# Reshaping a two-helix binder against a cyclic nucleotide-binding domain protein

The target is a cyclic nucleotide-binding domain-containing protein from Verrucomicrobiae; the sequence shown may be one domain of it.

Target: MSRLLELAGDAPEIHFAPGEVLIEEGVPFPDLYILKEGEVEIRRDMLSIGKISKKGSAIGEMSALLGIAPTATAIALTPCTFAVVKNASAFVCDNHEVTLEIARNLAHRLSWMTRTYVEQIYDDI

Starting binder: SKSERKKRLLEEIREDEEESEKKAQKAIAALEKGDGKEIQRAAVKMIAEKVQKRMEQVLAALKIN

This is the structural model for those sequences.
């Protein structure tokens, strides 16, 4: 089990069918989803700008950390199960171990986004 | 050309990646050190800001027609 899921403890689960929207761009999202199973696509302006499939990945932390509404839409590509943590800001910011795991997740995402899109676009040229 | 504009933007993203990765690793090291909560929040927020910037850069590259 991932460390972030362990830190979430007995948080309740939520399920999404393929095609269901988890988080909509511009709609305030005060909670945090932690991926247990499935694949999620991040979309903006009808373009895919990210994919999340690693168990224990956080979704919704950017809104808590930056104090802004979501800037992209998250959609289930497959059946998905998440742990739901209420009040993402408190969970992410007030628990050192959570803050560290979120930071590691974000750093990995930053590296992954560059590698994935730079390499793919060069191959298409 | 559109292909050349897209290529230049992607090269800009690669150059920015080196700075961003360095800063992210430094922020994680600060978090591992266990400094105060204000320092921890600033460190993770800085990484989140870099992720947001990268999302905008990728979107801009994908939109070049």
């Amino acid at each position: 089990m991932s460390r972030l899921l362990e830190l979430a403890g007995d948080a309740p689960e939520i399920h999404f069918a393929p095609g269901e929207v988890l988080i909509e761009e511009g709609v305030p999202f005060p909670d945090l989803y932690i991926l247990k199973e499935g694949e999620v696509e991040i979309r903006r302006d009808m373009l895919s700008i990210g994919k999340i499939s690693k168990k224990g990945s956080a979704i919704g932390e950017m809104s808590a950390l930056l104090g802004i509404a979501p800037t992209a839409t998250a959609i289930a590509l497959t059946p998905c199960t998440f742990a739901v943590v209420k009040n993402a800001s408190a969970f992410v910011c007030d628990n050192h171990e959570v803050t560290l795991e979120i930071a590691r997740n974000l750093a990995h995402r930053l590296s992954w986004m560059t590698r994935t899109y730079v390499e793919q676009i060069y191959d298409d040229i | 050309s559109k292909s050349e504009r897209k290529k230049r933007l992607l090269e800009e993203i690669r150059e920015d990646e080196e700075e961003s990765e360095k800063k992210a690793q430094k922020a994680i090291a600060a978090l591992e050190k266990g400094d105060g909560k204000e320092i921890q929040r600033a460190a993770v927020k800085m990484i989140a800001e870099k992720v947001q910037k990268r999302m905008e850069q990728v979107l801009a590259a994908l939109k070049i027609n």

Every structure and every verdict below is computed by a prediction model; none of it is a laboratory measurement.

## Round 1: Lys45Gln

The first swap is Lys45Gln, in the binder's helix 2. It is predicted to be tolerated, with no real change, so the starting design remains the current lead.

Lys45 only grazes the target's Leu65 and Leu66. Gln45 settles against Leu65 and its side chain hydrogen-bonds to that residue's backbone, while the loose approach to Leu66 goes. The likely reason for so little effect is that a polar side chain replaces another at a lightly used position, and the one added hydrogen bond is a modest gain.

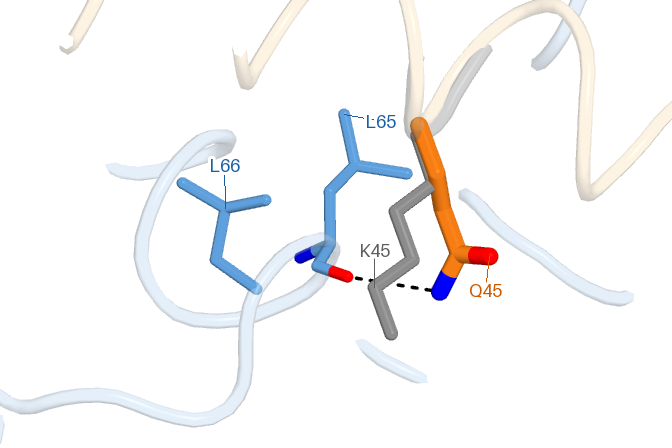
Lys45Gln beside the target's Leu65 and Leu66, with the old side chain in gray, the new one in orange and the target's residues in blue. Throughout, dashed lines are the polar contacts of just the one model drawn; the text goes by what most predictions agree on, which may be fewer bonds.

## Round 2: Glu49Lys

Glu49Lys reverses a charge in the middle of the binder's helix 2. By the model the new version is about as likely to bind as the current lead, which stays in place.

Glu49 has only a glancing contact with the target's Leu66, and Lys49 lies against it more firmly. Nearby, the binder's Lys45 gains contact with Leu65, but Gln52 loses both its hydrogen bond to Thr71 and its contact with that residue. Gains and losses may roughly cancel. Since Leu66 is uncharged, the position appears to have little stake in which charge it carries.

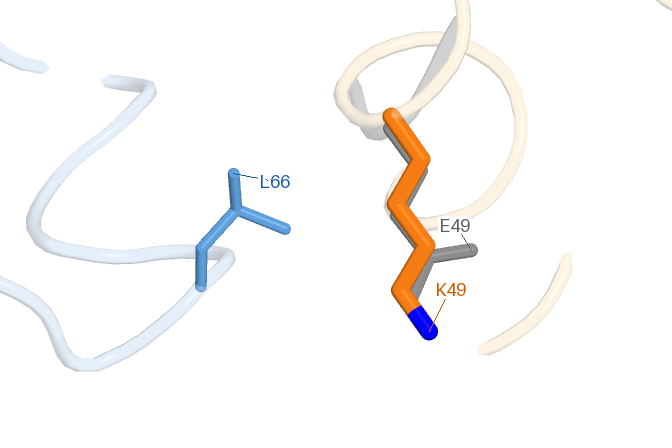
Glu49Lys beside the target's Leu66.

## Round 3: Val51Met + Gln52Trp + Glu56Gln

Three swaps in helix 2 come together here: Val51Met, Gln52Trp and Glu56Gln. The combination is predicted to be damaging, and the current lead is kept.

In the lead, Val51 sits among the target's Met62, Leu106 and Leu110. Met51 keeps Met62 and Leu110, gives up Leu106, and reaches Arg109 and Met113. Gln52 touches Leu66 and Thr71 and hydrogen-bonds to Thr71; Trp52 keeps both contacts and adds Arg44, but not the hydrogen bond. Glu56 forms a salt bridge with Arg44, whereas Gln56 has no lasting contact with the target. That lost salt bridge is a plausible contributor, because glutamine carries no charge to offer the arginine. The three swaps were made at once, though, so the blame cannot be assigned.

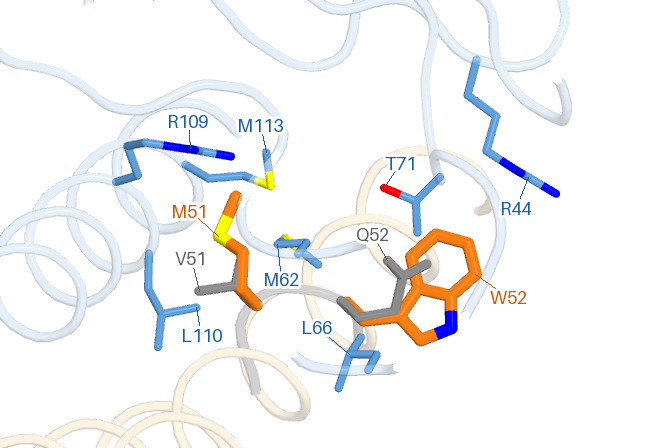
Val51Met and Gln52Trp among the target's Arg44, Met62, Leu66, Thr71, Arg109, Leu110 and Met113.

## Round 4: Glu17Ile + Glu21Ile + Leu59Lys

This round pairs two swaps in helix 1, Glu17Ile and Glu21Ile, with Leu59Lys near the end of helix 2. Together they are predicted to be strongly damaging, and the current lead stands.

Ile17 still touches the target's Thr114, as Glu17 does. Glu21 has no steady partner, and Ile21 merely brushes Leu110 and Ser111. The larger change is at position 59. Leu59 rests on Arg44, Leu47 and Ile49, while Lys59 keeps only Arg44 from that group and forms a salt bridge with Asp45. One likely problem is that lysine puts a positive charge close to the target's Arg44 and gives up greasy contact with Leu47 and Ile49. This remains a suspicion, since no variant here tests Leu59Lys alone.

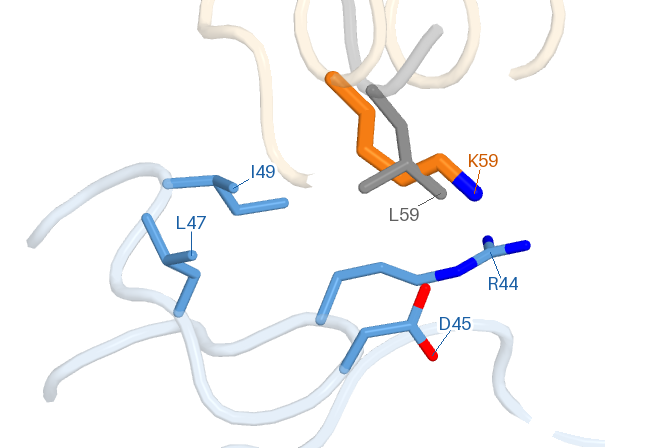
Leu59Lys near the target's Arg44, Asp45, Leu47 and Ile49.

## Round 5: Arg41Pro + Ile47Tyr + Gln52Phe

Arg41Pro, Ile47Tyr and Gln52Phe all fall in helix 2. The trio is far less likely to bind, by the model, and the current lead is unchanged.

In the lead, Arg41 touches the target's Cys93, Ile47 nestles against Ala103 and Leu106, and Gln52 meets Leu66 and Thr71, with a hydrogen bond to Thr71. For the new version the model cannot place the binder with any certainty, so there are no new contacts worth reading. Proline is a poor fit inside a helix, which may disturb the element that carries most of the interface, but the other two swaps could matter just as much.

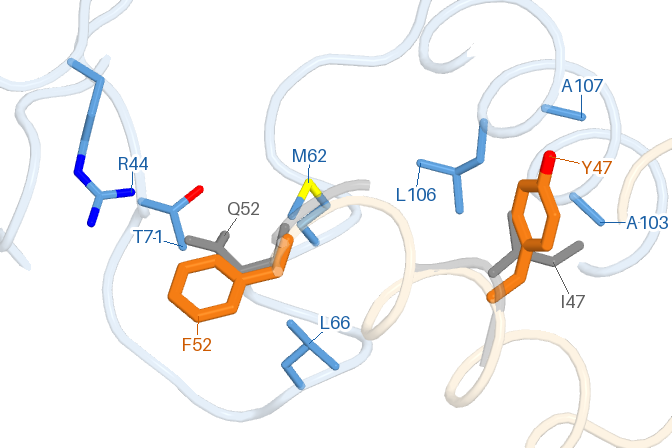
Gln52Phe and Ile47Tyr with the target's Arg44, Met62, Leu66, Thr71, Ala103, Leu106 and Ala107.

## Round 6: Met55Phe

Met55Phe exchanges a flexible hydrophobic side chain for an aromatic one in helix 2. The model sees no meaningful difference, and the current lead is retained.

Met55 lies against the target's Ile49 and Met113. Phe55 keeps Ile49, lets go of Met113, and picks up Arg44 and Ala72. The surroundings shift too: the binder's Val58 now reaches Met113, while Lys50 loses Leu110 and Leu59 loses Leu47. A reasonable reading is that this spot mainly asks for a sizeable hydrophobic side chain, and both residues supply one.

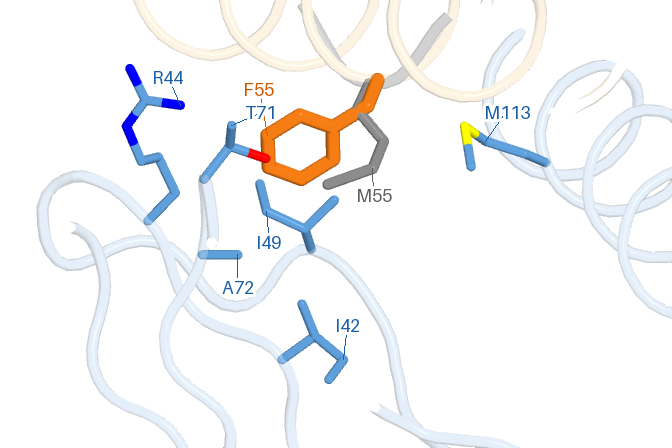
Met55Phe near the target's Ile42, Arg44, Ile49, Thr71, Ala72 and Met113.

## Round 7: Val44Phe

Val44Phe places a much larger side chain in the first half of helix 2. On its own, this swap is predicted to be strongly damaging, so the current lead holds.

Val44 touches the target's Leu65, Thr99 and Ala103. Phe44 touches all of these plus Val92, Ile102 and Leu106, so the contact list grows even as the prediction falls. Elsewhere the binder's Gln40 loses its contact with His96, Lys50 with Leu110 and Gln52 with Thr71. The likeliest explanation is crowding: phenylalanine may be too bulky for a space that valine fills. More contacts do not always make a better interface.

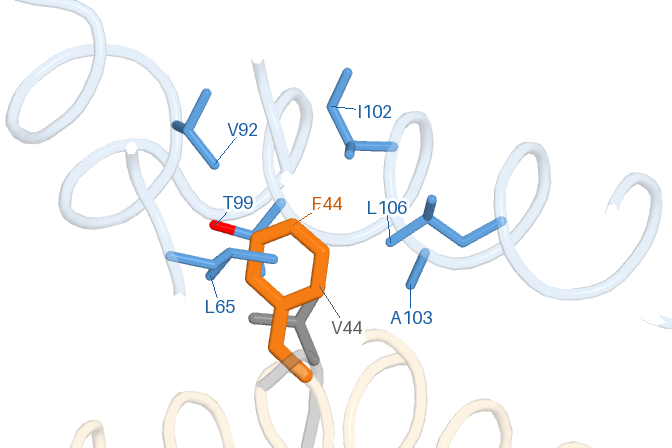
Val44Phe among the target's Leu65, Val92, Thr99, Ile102, Ala103 and Leu106.

## Round 8: Glu21Phe + Val51Ser + Glu56Asp

The next set joins Glu21Phe in helix 1 to Val51Ser and Glu56Asp in helix 2. It is predicted to be strongly damaging, and the current lead survives.

Before the change, Glu21 has no steady target contact, Val51 sits against the target's Met62, Leu106 and Leu110, and Glu56 pairs with Arg44. Afterward the modelled placement is too uncertain to say what any of the three touches. Val51Ser is a natural suspect, as it puts a small polar side chain where the target offers three hydrophobic ones, but the round cannot separate it from its companions.

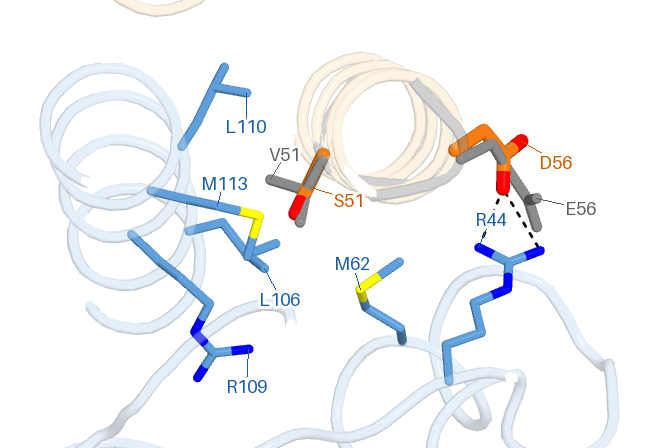
Val51Ser and Glu56Asp with the target's Arg44, Met62, Leu106, Arg109, Leu110 and Met113.

## Round 9: Leu31Ile

Leu31Ile is a subtle swap near the end of helix 1, changing the side chain's shape but not its greasy character. It is predicted to be advantageous, and the Ile31 version becomes the current lead.

Leu31 hovers near the target's His96, Thr99, Leu100 and Ala103 without settling on any of them. Ile31 makes firmer contact with Thr99 and Leu100. The binder's Gln40 loses some contact with His96, though this does not cancel the gain. Isoleucine's branched shape probably suits this shallow spot better.

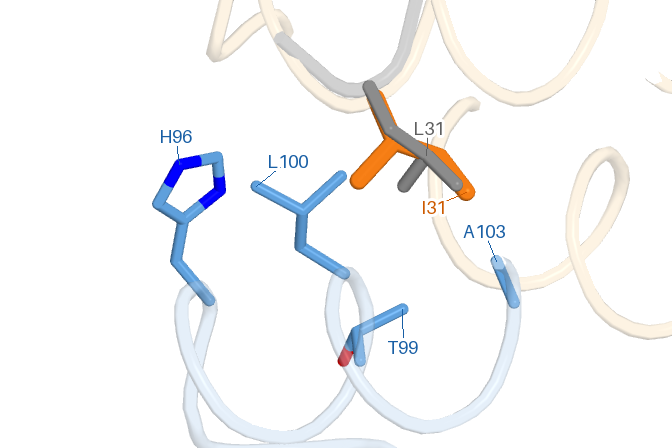
Leu31Ile beside the target's His96, Thr99, Leu100 and Ala103.

## Round 10: Glu17Asp

Glu17Asp shortens an acidic side chain in the middle of helix 1. It is predicted to be tolerated, with no clear gain, and the current lead, carrying Ile31, stays.

Glu17 lies against the target's Thr114. Asp17 does the same and adds a hydrogen bond to it. Away from the swap, the binder's Gln52 loses contact with Met62. The acid's character is preserved, and one extra polar contact is perhaps too little to move the prediction.

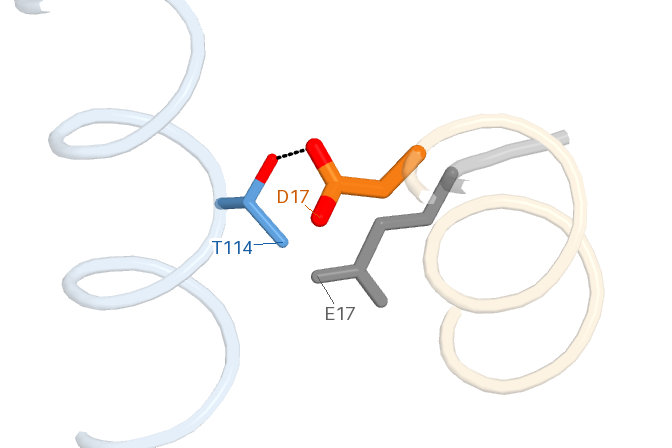
Glu17Asp beside the target's Thr114.

## Round 11: Gln52Trp

Gln52Trp, part of the trio in round 3, now appears by itself. Alone it is about as likely to bind as the current lead, by the model, and the lead does not change.

Gln52 touches the target's Met62, Leu66 and Thr71 and hydrogen-bonds to Thr71. Trp52 keeps Leu66 and Thr71, adds Ile68, and loses Met62 and the hydrogen bond. The large aromatic surface may make up for the missing polar contact. The result also suggests that tryptophan here was not enough to account for round 3, although the lead has since changed at position 31.

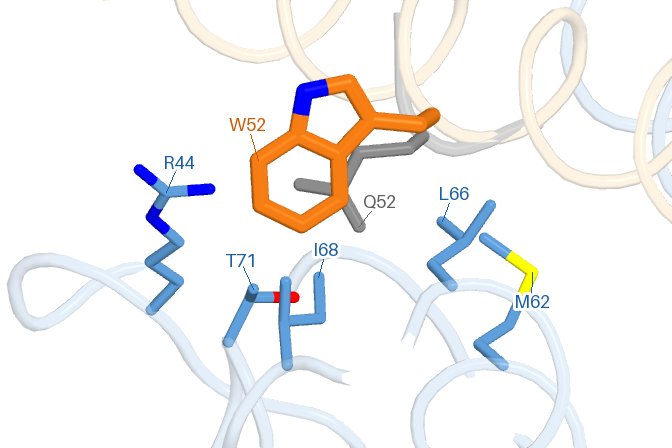
Gln52Trp near the target's Arg44, Met62, Leu66, Ile68 and Thr71.

## Round 12: Arg41Val

Arg41Val removes a positive charge near the start of helix 2. The swap is predicted to be tolerated, and the current lead is kept.

Both Arg41 and Val41 lie against the target's Cys93. With valine in place, the binder's neighboring Lys37 forms a salt bridge with Asp94, while Gln52 loses contact with Leu66. The contact with Cys93 evidently does not depend on a charged side chain, which may be why so little changes.

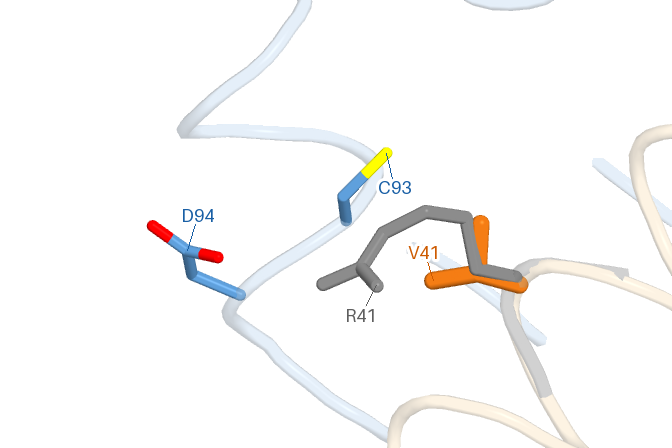
Arg41Val beside the target's Cys93 and Asp94.

## Round 13: Arg14Leu + Glu17Asp + Ser20Asp

Three helix 1 swaps are combined: Arg14Leu, Glu17Asp and Ser20Asp. The set is predicted to be advantageous, and it becomes the current lead.

Arg14 only skims the target's Val118, while Leu14 rests firmly against it. Asp17 again touches Thr114 and hydrogen-bonds to it. Position 20 has a passing contact with Leu110 as either serine or aspartate. The clearest change is a hydrophobic side chain meeting a hydrophobic partner at Val118. Glu17Asp made no real difference alone in round 10, so the gain seems to need Arg14Leu, Ser20Asp or the combination, and nothing here separates those possibilities.

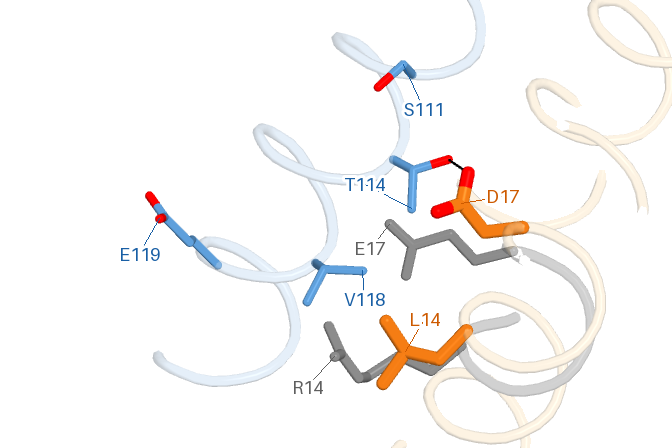
Glu17Asp and Arg14Leu near the target's Ser111, Thr114, Val118 and Glu119.

## Round 14: Glu21Gln

Glu21Gln neutralizes an acid in helix 1 while keeping its size. It is predicted to be neutral, and the current lead from round 13 remains.

Glu21 brushes the target's Ser111, and Gln21 has equally light contact with Ala107, Leu110 and Ser111. Farther away, the binder's Arg41 gains a salt bridge with Asp94, while Lys6 and Lys7 lose contact with Ile125. Neither side chain grips the target, which probably explains the indifference to charge here.

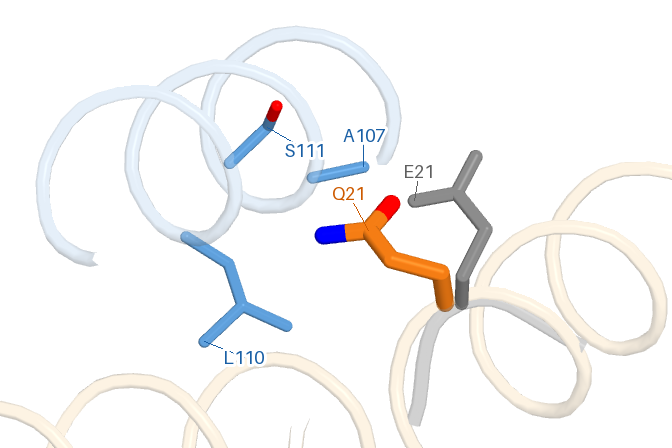
Glu21Gln near the target's Ala107, Leu110 and Ser111.

## Round 15: Glu11Asp

Glu11Asp trims another acid, closer to the start of helix 1. The prediction hardly moves, and the current lead stays.

Neither Glu11 nor Asp11 has a steady contact with the target. The only listed difference is that the binder's Lys7 loses Ile125. With the same charge and no direct partner, the swap has little to act on.

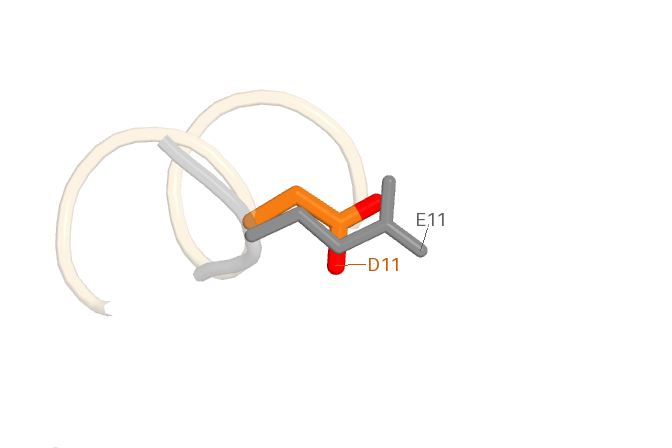
Glu11Asp in helix 1 of the binder, with no target residue close enough to be drawn.

## Round 16: Leu59Val

Leu59Val returns to the position that became lysine in round 4, this time with a smaller hydrophobic side chain. It is predicted to be tolerated, leaving the current lead in place.

Leu59 touches the target's Arg44, Asp45 and Leu47. Val59 keeps Arg44 and meets Ile49 instead of the other two, while the binder's Lys63 takes up contact with Leu47. Valine probably succeeds as a stand-in because it remains hydrophobic and brings no charge near Arg44.

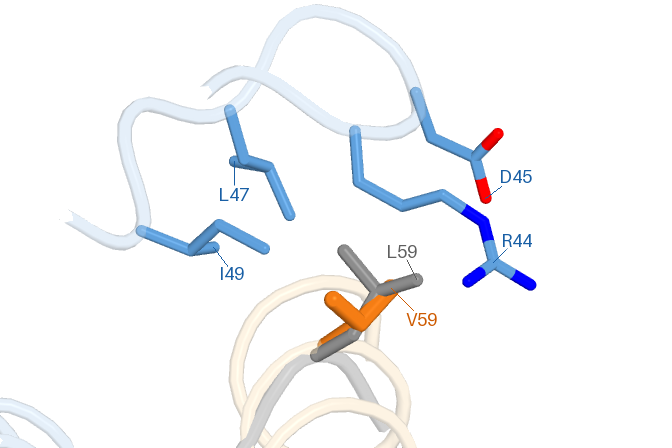
Leu59Val near the target's Arg44, Asp45, Leu47 and Ile49.

## Round 17: Gln40Asn

Gln40Asn shortens a polar side chain near the start of helix 2. By the model, binding is neither more nor less likely, and the current lead is unchanged.

Gln40 hydrogen-bonds to the target's His96. Asn40 loses that bond and only skirts His96 and Thr99. Meanwhile, the backbone of the binder's Ile31 forms a hydrogen bond to His96, which may compensate for the loss.

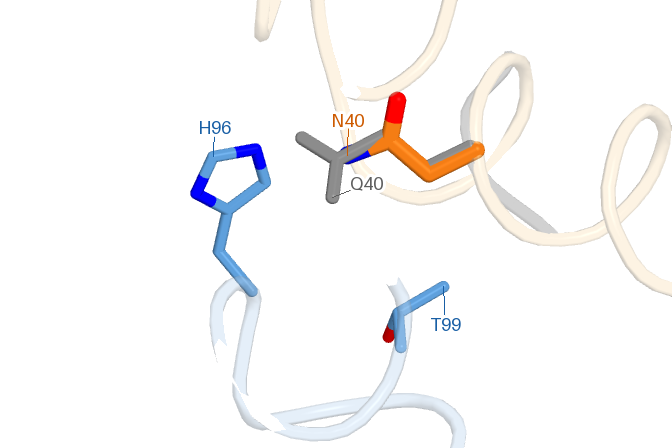
Gln40Asn beside the target's His96 and Thr99.

## Round 18: Ile13Phe + Val44Ala + Glu56Gln

Ile13Phe in helix 1 joins Val44Ala and Glu56Gln in helix 2. The combination is predicted to be strongly damaging, and the current lead is not replaced.

Phe13 gains solid contact with the target's Thr114, Tyr117 and Val118, where Ile13 had only light ones. Ala44 keeps Leu65 but loses Thr99, Ile102 and Ala103. Gln56 only grazes Arg44, in place of Glu56's salt bridge. The binder's Leu14 also loses Val118, and Lys6 and Lys7 lose Ile125. Alanine is probably too small to fill valine's place, but the share of each swap is unknown.

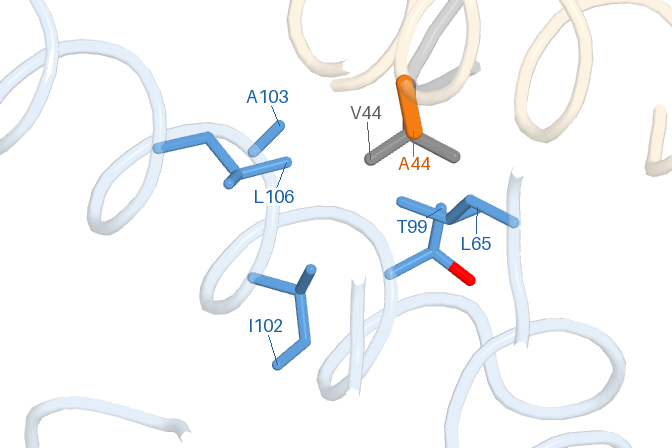
Val44Ala near the target's Leu65, Thr99, Ile102, Ala103 and Leu106.

## The final design

The best design overall is the one from round 13. It differs from the start by Arg14Leu, Glu17Asp, Ser20Asp and Leu31Ile, and it is predicted to be a far better binder than the starting design.

Final binder: SKSERKKRLLEEILEDDEEDEKKAQKAIAAIEKGDGKEIQRAAVKMIAEKVQKRMEQVLAALKIN

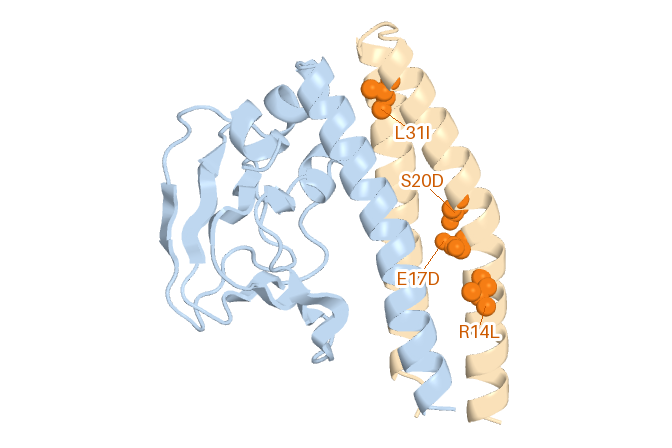
The whole final complex, with the target in pale blue, the binder in pale orange and the side chains that differ from the start as orange spheres.

## What this target wants from a binder

The predictions favor a binder whose helix 2 lays a hydrophobic stripe along the target's helices. Val44 is the most sensitive position tested alone: phenylalanine is strongly disfavored, and alanine appears only in a failing combination, so a mid-sized side chain looks safest. Val51 and Ile47 also face hydrophobic target residues and are best left hydrophobic, though their replacements were tested only in groups.

Position 55 accepts methionine or phenylalanine. Position 59 accepts leucine or valine; lysine there, close to the target's Arg44, is best avoided, with the caution that it was never tried alone. Glu56 is worth keeping for its salt bridge with Arg44, since all three sets that altered it did worse, each alongside other changes.

On helix 1, isoleucine at position 31 is the one gain traced to a single swap. Leucine at 14, facing Val118, and aspartate at 17, beside Thr114, belong to the favored design, but the benefit of that set cannot be credited to either.

Positions 11, 21, 40, 41, 45, 49 and 52 tolerate the conservative or polar swaps tried singly, and 52 even accepts tryptophan, so they offer room for other needs. Proline within helix 2 is a sensible thing to avoid. Above all, the predictions favor side chains that fit their neighbors over those that simply touch more of them.